A glycine is the most distinctive residue of this site: set in a helix between a serine and a tyrosine, it leaves room on a face otherwise crowded with glutamates. The target is a DUF2383 domain-containing protein from Rhodobacterales, possibly a single domain of it, and the binder is a 94-residue minibinder.

Target: MTLQQRVFPDYAAALRSAYEEEVSGESYFATLAEARDGRAREAFTLMTEMERVTARAVEPLLAAAGVQPSDRAMLLDEGRAAARALKDRSWRAHLLEMRDEYGAYVAEFEVVRAGAPDDLKHRVDLLIAHEVAIIDFARAELAGEPDSLAPLHRYLDRAAGI

Starting binder: EDEDDDSRSRRRRRFARRMLQRLRQMVSNGRMSAFRFARFLIRIRRHFKGNPEIQSRARAAMELLQSDSNGRGARIMYYLERLAEAMERLLEEQ

Here is the predicted structure of the unmutated complex.
């Protein structure tokens, strides 16, 4: 299985896309959490906060690059609409996707890291790390591990130190 | 504040070409998260509200995203290709 990543014309375009996806991702996971209970609700609630803090961590990169994102209200509405479009997806389908498809985000964000100013690369490391945490969660949850949420909590603890 | 009709038309055409390019990349590459597919299709539906063929094909692809597996990607890719064809026709009419 070959992971695929999008091709962008330059660093600024890739950075804008990454940031906008984090903003939409916050509302996406929040809306999914609202429709669930139990473990799924817990996980999606943590992922909501992960998207929020990660978007904030990336904002200085936008300023440094002179990148203007799309309107925030529009991005949040897109995330909510995406969650509603997927309302009937099973928890297992979400887990399988996170385990098997989110590596494309990691690969894409490694390219963003290569283009980032040296003094801001640590912020792109958070962008990479939050996806790895979600992948690790999905793997552990599918394996039935009782402490599957630990990677998400560890990411939030790490992001709080920034 | 108000733009002339030529400026608006050029912006809409640039957006349509960009979206078509991204759609062709998605069809070519085969795999993308459901979140990315849904966001893309929502943007397409919102920007082409007046085109029933684009609406119908984007809706069909969105309905397939509710499936439990990206393993049904061939069916999604079929509708994404049909969507690309509709967008190409729209761009050719301009």
């Amino acid at each position: 299985m070959t992971l695929q990543q999008r091709v962008f014309p330059d660093y600024a375009a890739a950075l804008r896309s990454a940031y906008e996806e984090e903003v939409s991702g916050e509302s996406y996971f929040a809306t999914l959490a609202e429709a669930r209970d139990g473990r799924a609700r817990e996980a999606f609630t943590l992922m909501t906060e992960m998207e929020r803090v990660t978007a904030r961590a990336v904002e200085p990169l936008l300023a440094a690059a002179g990148v203007q994102p799309s309107d925030r209200a529009m991005l949040l509405d897109e995330g909510r609409a995406a969650a509603r479009a997927l309302k009937d997806r099973s928890w297992r389908a979400h887990l399988l996707e996170m385990r098997d498809e989110y590596g494309a985000y990691v690969a894409e964000f490694e390219v963003v890291r290569a283009g980032a100013p040296d003094d801001l690369k640590h912020r792109v490391d958070l962008l990479i790390a939050h996806e790895v945490a979600i992948i690790d969660f999905a793997r552990a949850e599918l394996a039935g591990e009782p402490d599957s949420l630990a990677p998400l909590h560890r990411y939030l603890d790490r992001a709080a130190g920034i | 504040e108000d733009e002339d009709d030529d400026s608006r038309s050029r912006r809409r055409r640039r957006f349509a070409r960009r979206m078509l390019q991204r759609l062709r990349q998605m069809v070519s590459n085969g795999r993308m998260s459901a979140f990315r597919f849904a966001r893309f299709l929502i943007r397409i539906r919102r920007h082409f509200k007046g085109n029933p063929e684009i609406q119908s094909r984007a809706r069909a692809a969105m309905e397939l995203l509710q499936s439990d597996s990206n393993g049904r990607g061939a069916r999604i890719m079929y509708y994404l290709e049909r969507l690309a064809e509709a967008m190409e026709r729209l761009l050719e009419e301009q």

All structures and binding effects here are computed rather than measured, and may be mistaken. Each design is made from, and compared with, the best so far, the incumbent. Swaps are always in the binder, and the residues they contact are the target's.

## Design 1: position 46

R46->H replaces a helix 2 arginine that forms a salt bridge with target D77. Binding holds about steady, per the model. Histidine makes no stable contact, so this bridge seems to contribute little. The starting binder remains the incumbent.

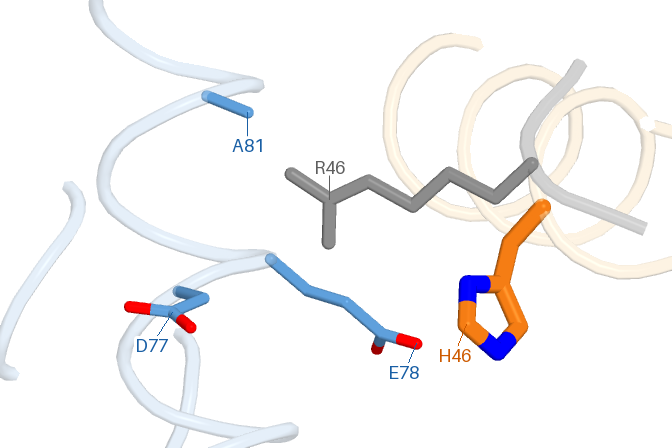
R46->H near target D77, E78 and A81, with the old side chain gray, the new one orange and target residues blue. In every panel, a dashed line is a polar contact in that particular model; the text follows the consensus of the predictions, so the two can differ.

## Design 2: positions 35, 36 and 39

F35->W, R36->H and R39->Y all fall in helix 2. F35 lies against target E21, S24, G25 and Y28; R36 pairs with target E21 and E108, and R39 with E21 and E78. The predicted verdict is worse binding, so the swaps are dropped. Tryptophan trades E21 for A82, while histidine and tyrosine offer hydrogen bonds and packing in place of salt bridges. Losing both charges beside so many glutamates may be the cost, though added bulk could also matter.

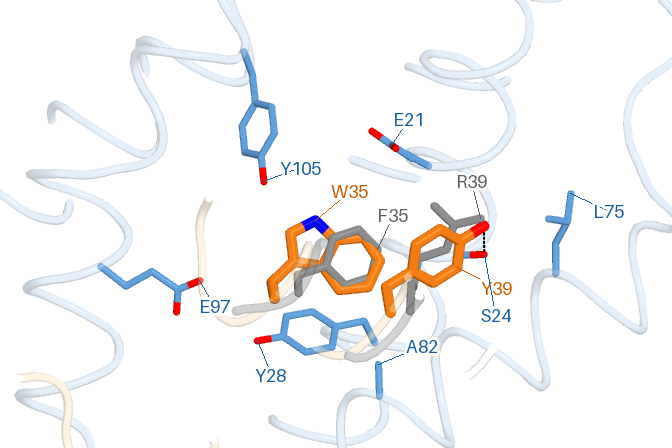
F35->W and R39->Y, with target E21, S24, Y28 and A82.

## Design 3: position 67

S67->G removes a helix 3 side chain that only grazes target R89. With it, predicted binding stays about level, and the incumbent stands. Glycine is just as distant a neighbor, suggesting that the serine does little here.

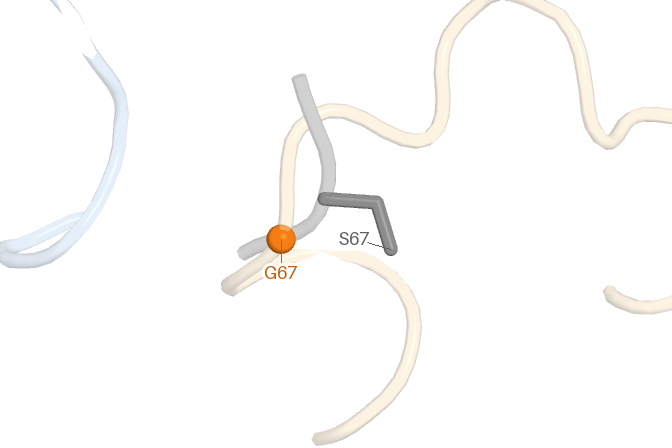
S67->G, with no target residue near enough to draw.

## Design 4: position 31

R31->Y changes a loop arginine that rests on target E101 and forms a salt bridge with it. The variant is expected to bind more strongly and becomes the incumbent. Tyrosine still lies on E101 and also reaches A104. A ring covering the glutamate's aliphatic stem and an alanine methyl is plausibly worth more than an exposed ion pair.

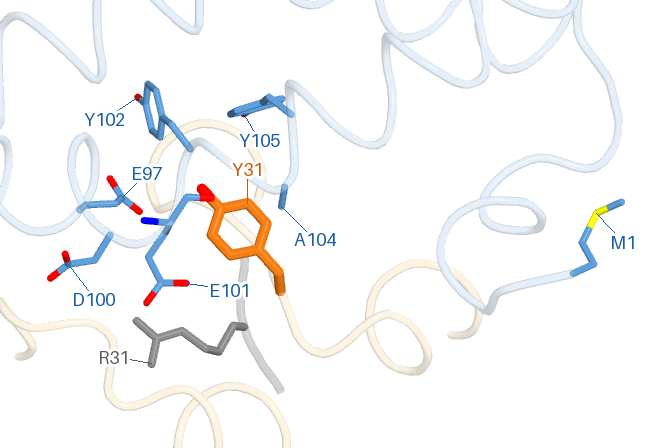
R31->Y beside target E97, E101, A104 and Y105.

## Design 5: positions 33 and 39

S33->H is paired with R39->H. Loop residue S33 sits against target Y105 and hydrogen-bonds to it, while R39 now bridges target E20 and E78. The pair is a large setback for predicted binding and is discarded. H33 bonds to E97 instead, among E101, Y102 and Y105; H39 keeps a hydrogen bond to S24 but has no salt bridges. A ring may be too big for the serine's niche, although the swaps cannot be separated.

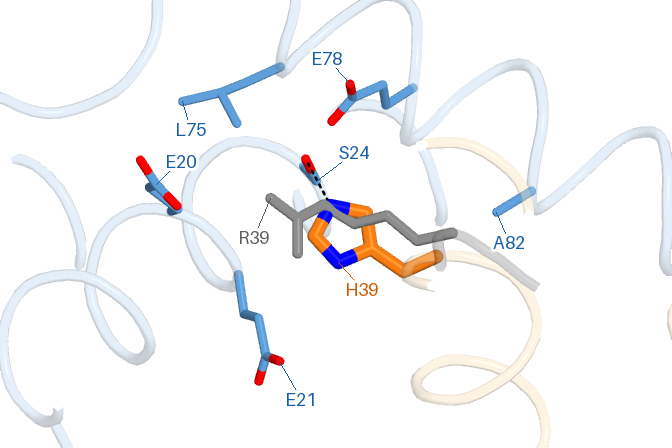
R39->H, with target E20, E21, S24 and E78.

## Design 6: positions 31, 39 and 42

Next come Y31->L, R39->E and I42->R. Y31 covers target E101 and A104, R39 pairs with E20 and E78, and I42 rests on A81 and A82. Modelled binding drops sharply, and the incumbent stays. The binder cannot be placed with confidence, so there are no contacts to interpret. A glutamate facing glutamates and a charge over two alanines are both reasonable suspects.

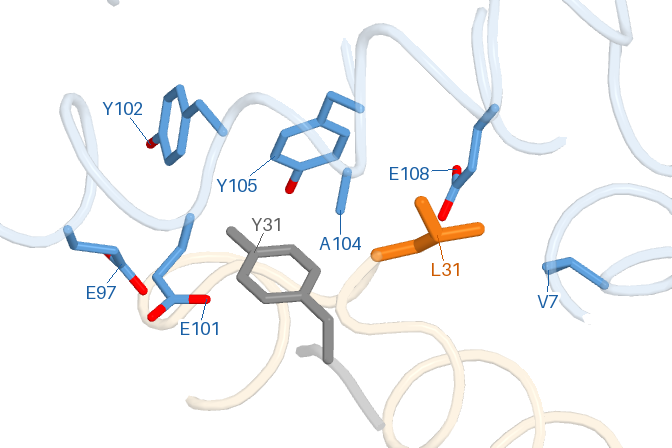
Y31->L laid onto the incumbent's pose, near target E101, A104 and Y105.

## Design 7: positions 31, 35 and 65

Y31->F removes a hydroxyl from the ring on target E101 and A104, and F35->Y adds one to the ring over G25. L65->M changes a helix 3 residue that touches target L86 and bonds to R89 through the backbone. The computed verdict is much worse binding, and nothing is kept. F31 merely brushes Y105, Y35 hydrogen-bonds to the backbone of E21 and G25, and M65 retains leucine's contacts. The lost packing at 31 is the most visible defect, but may not be the only one.

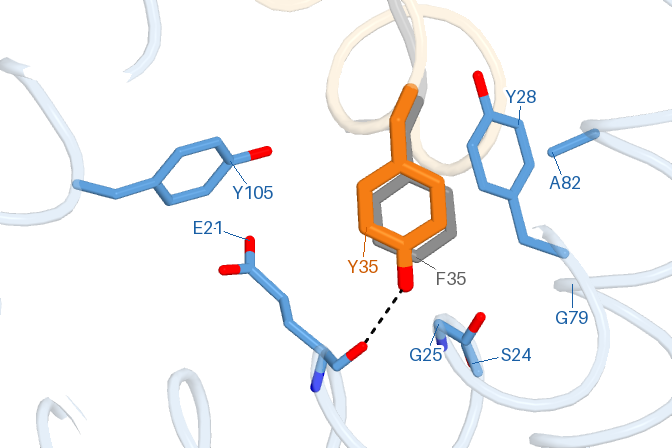
F35->Y, with target E21, S24, G25 and Y28.

## Design 8: positions 35 and 39

F35->H and R39->V shrink two helix 2 residues: the ring over target S24, G25 and Y28, and the arginine bridging E20 and E78. When both are introduced, predicted binding improves, giving a new incumbent. Histidine stays against E21 and Y28 and hydrogen-bonds to S24, while valine simply leans on E78. Binder R22 also picks up a salt bridge to target E21. A compact polar ring may suit this partly polar hollow, though neither swap can claim the gain alone. Position 39 evidently need not be charged.

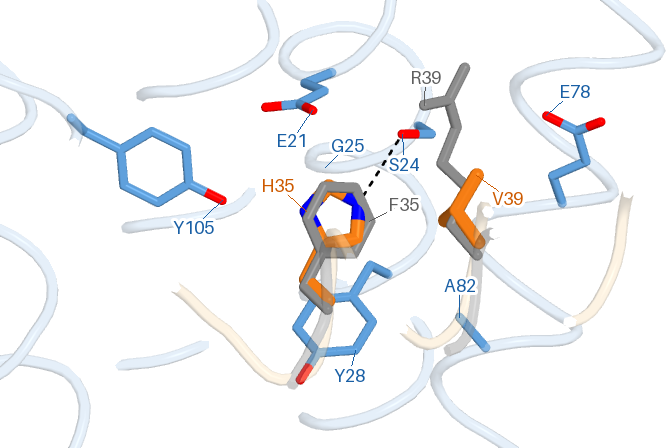
F35->H and R39->V, with target E21, S24, G25, Y28 and E78.

## Design 9: positions 31, 36 and 46

This design combines Y31->W, R36->I and R46->V. In the incumbent, Y31 lies on target E97 and E101 and hydrogen-bonds to E97; R36 bridges E21 and E108, and R46 bridges D77. The variant is predicted to bind more weakly, so it is set aside. Tryptophan moves toward A104 and Y105, bonding to the E101 backbone, isoleucine only touches E21, and valine has no lasting partner. Since design 1 tolerated losing R46, the lost E97 bond or R36 bridges are likelier causes.

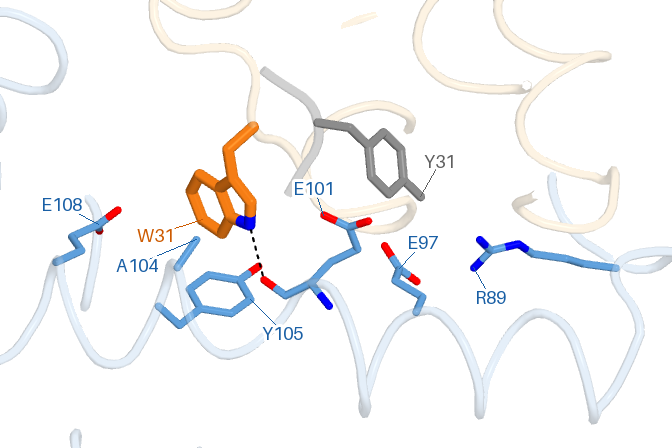
Y31->W, with target E97, E101, A104 and Y105.

## Design 10: position 35

H35->R replaces the ring that touches target E21 and Y28 and bonds to S24. This is a major setback for computed binding, and histidine stays. Arginine keeps Y28 but extends to a salt bridge with E51. The binder shifts, and its Y31 loses target E97. The side chain is probably too long to find a partner without unseating its neighbors.

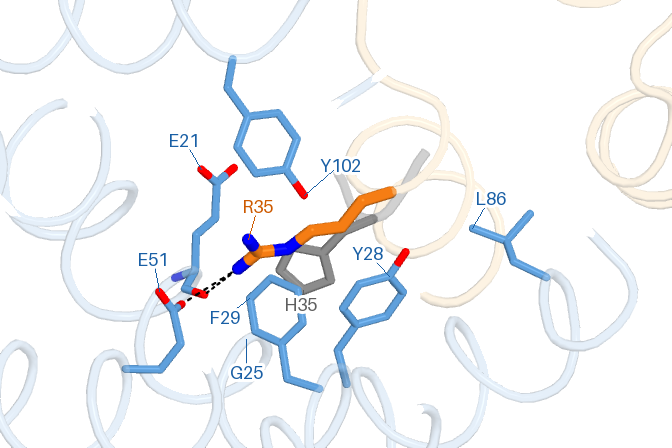
H35->R, with target E21, G25, Y28 and E51.

## Design 11: position 65

L65->E alters a residue whose steady contact in this incumbent is a backbone hydrogen bond to target R89. Binding falls steeply, per the model, and the swap is rejected. Glutamate touches L86 and forms a salt bridge with R89, but also comes close to E97. Repulsion there, or a charge against leucine, may outweigh the new pair.

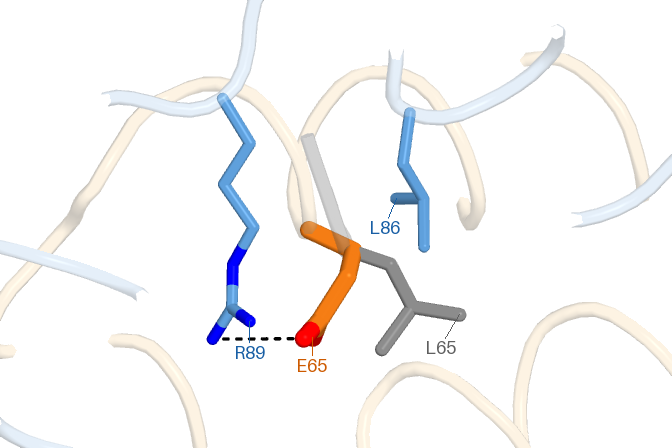
L65->E beside target L86 and R89.

## Design 12: position 43

R43->N shortens a helix 2 arginine that bridges target E20 and E78. The predicted verdict is weaker binding, so R43 stays. Asparagine scarcely reaches E78, and the binder moves, with its R22 losing target S17 and E21. Arginine's length and charge seem to help hold this end in place.

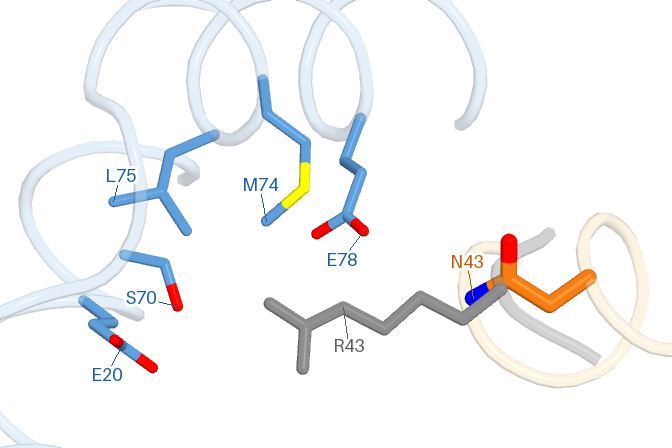
R43->N near target E20 and E78.

## Design 13: position 33

S33->K changes the serine tucked against target Y102 and Y105 and hydrogen-bonded to the latter. With lysine introduced, modelled binding declines heavily, and the incumbent holds. Lysine still touches both tyrosines and reaches a salt bridge with E131, but the binder is displaced. Together with design 5, this suggests that the niche needs a small residue.

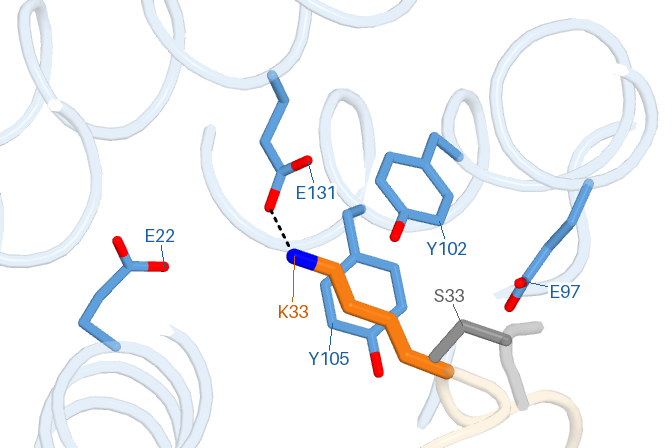
K33 from the S33->K swap, with target Y102, Y105 and E131.

## Design 14: positions 18, 38 and 59

R18->Y, A38->G and R59->Q touch all three helices. Neither arginine has a stable target contact, while A38 sits against target A82 and L86. The variant is expected to bind more strongly and takes over as incumbent. Y18 and Q59 remain without steady partners, and glycine hardly meets A82. Nearby, binder M62 gains target L86, Q66 bonds to the D88 backbone, and D68 trades its S90 bonds for a salt bridge to R89. Removing the methyl may let helix 3 settle differently, but the arginine swaps could also act indirectly.

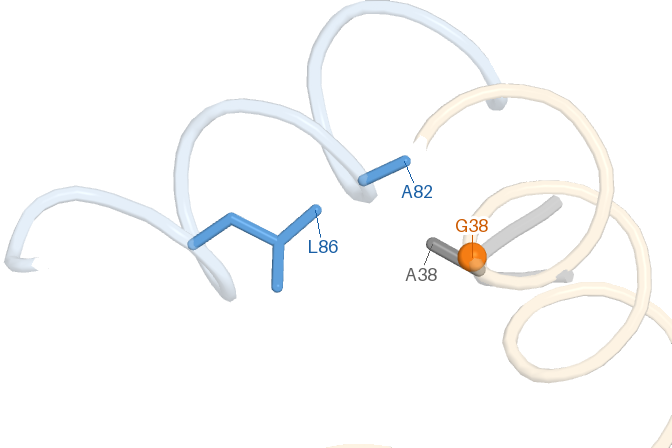
A38->G opposite target A82 and L86.

## Design 15: positions 15, 34 and 39

F15->E, A34->P and V39->I come together. F15 has no steady target contact, A34 touches target R89 and makes a backbone hydrogen bond to E97, and V39 leans on E78. The set is a large setback for predicted binding and is not kept. Glutamate pairs with target R16, isoleucine moves to S24 and A82, and the binder shifts. Proline touches R89 and E97 but has no amide hydrogen to donate, making the lost backbone bond a likely contributor.

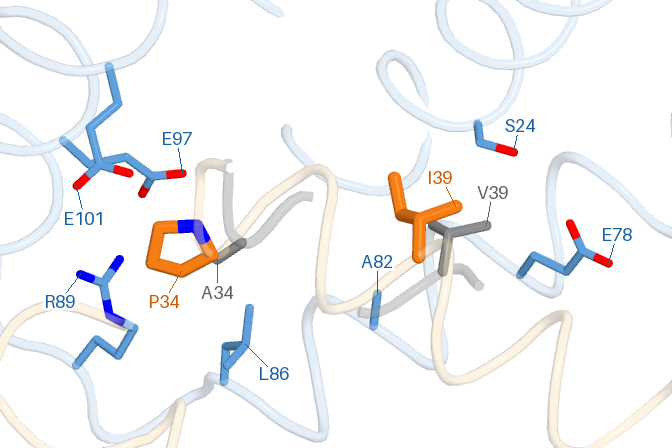
A34->P and V39->I, with target S24, E78, A82, R89 and E97.

## Design 16: position 26

M26->R changes a helix 1 methionine with no lasting target contact. Binding drops sharply, per the model, and methionine stays. Arginine only skims target E21, while binder Y31 loses E97 and M32 loses A104. Its own contacts do not explain the drop; methionine may support the binder's fold beside that loop.

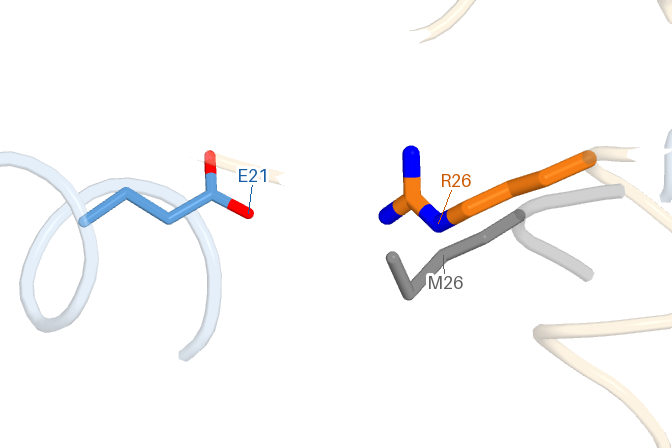
M26->R near target E21.

## The best design and the site's preferences

Design 14 is the overall best, carrying R18->Y, R31->Y, F35->H, A38->G, R39->V and R59->Q. Its interface is confidently modelled, and it is predicted to bind far better than the start.

Final binder: EDEDDDSRSRRRRRFARYMLQRLRQMVSNGYMSAHRFGVFLIRIRRHFKGNPEIQSRAQAAMELLQSDSNGRGARIMYYLERLAEAMERLLEEQ

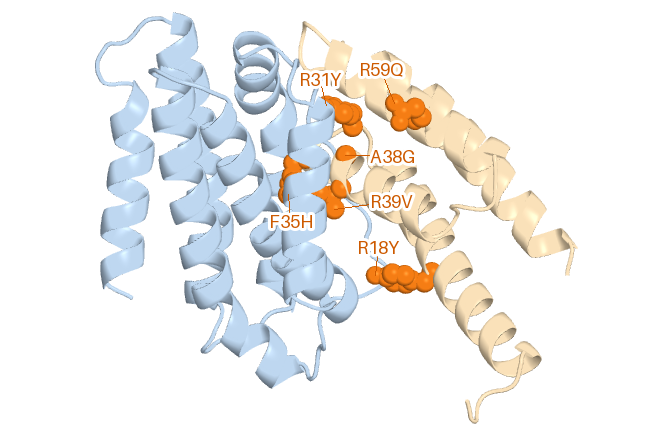
The final complex, target pale blue and binder pale orange, with side chains that differ from the start as orange spheres.

The predictions favor an interface built on the binder's loop at 31 to 33 and the helix after it. They prefer tyrosine at 31 over target E97 and E101, a small serine at 33 against Y102 and Y105, and a free backbone amide at 34 for E97. A compact polar ring at 35 suits target S24, G25 and Y28. Glycine at 38 and valine at 39 fit, though each arrived with other swaps, and isoleucine at 42 covers target A81 and A82.

Arginine is favored at 43, facing target E78, and probably at 36, facing E21 and E108; it seems dispensable at 39 and 46. The predictions argue against long charged side chains at 33 and 35, glutamate at 65, arginine at 26 and probably proline at 34. Even on this acidic surface, a new salt bridge is a poor trade when it disturbs the surrounding fit.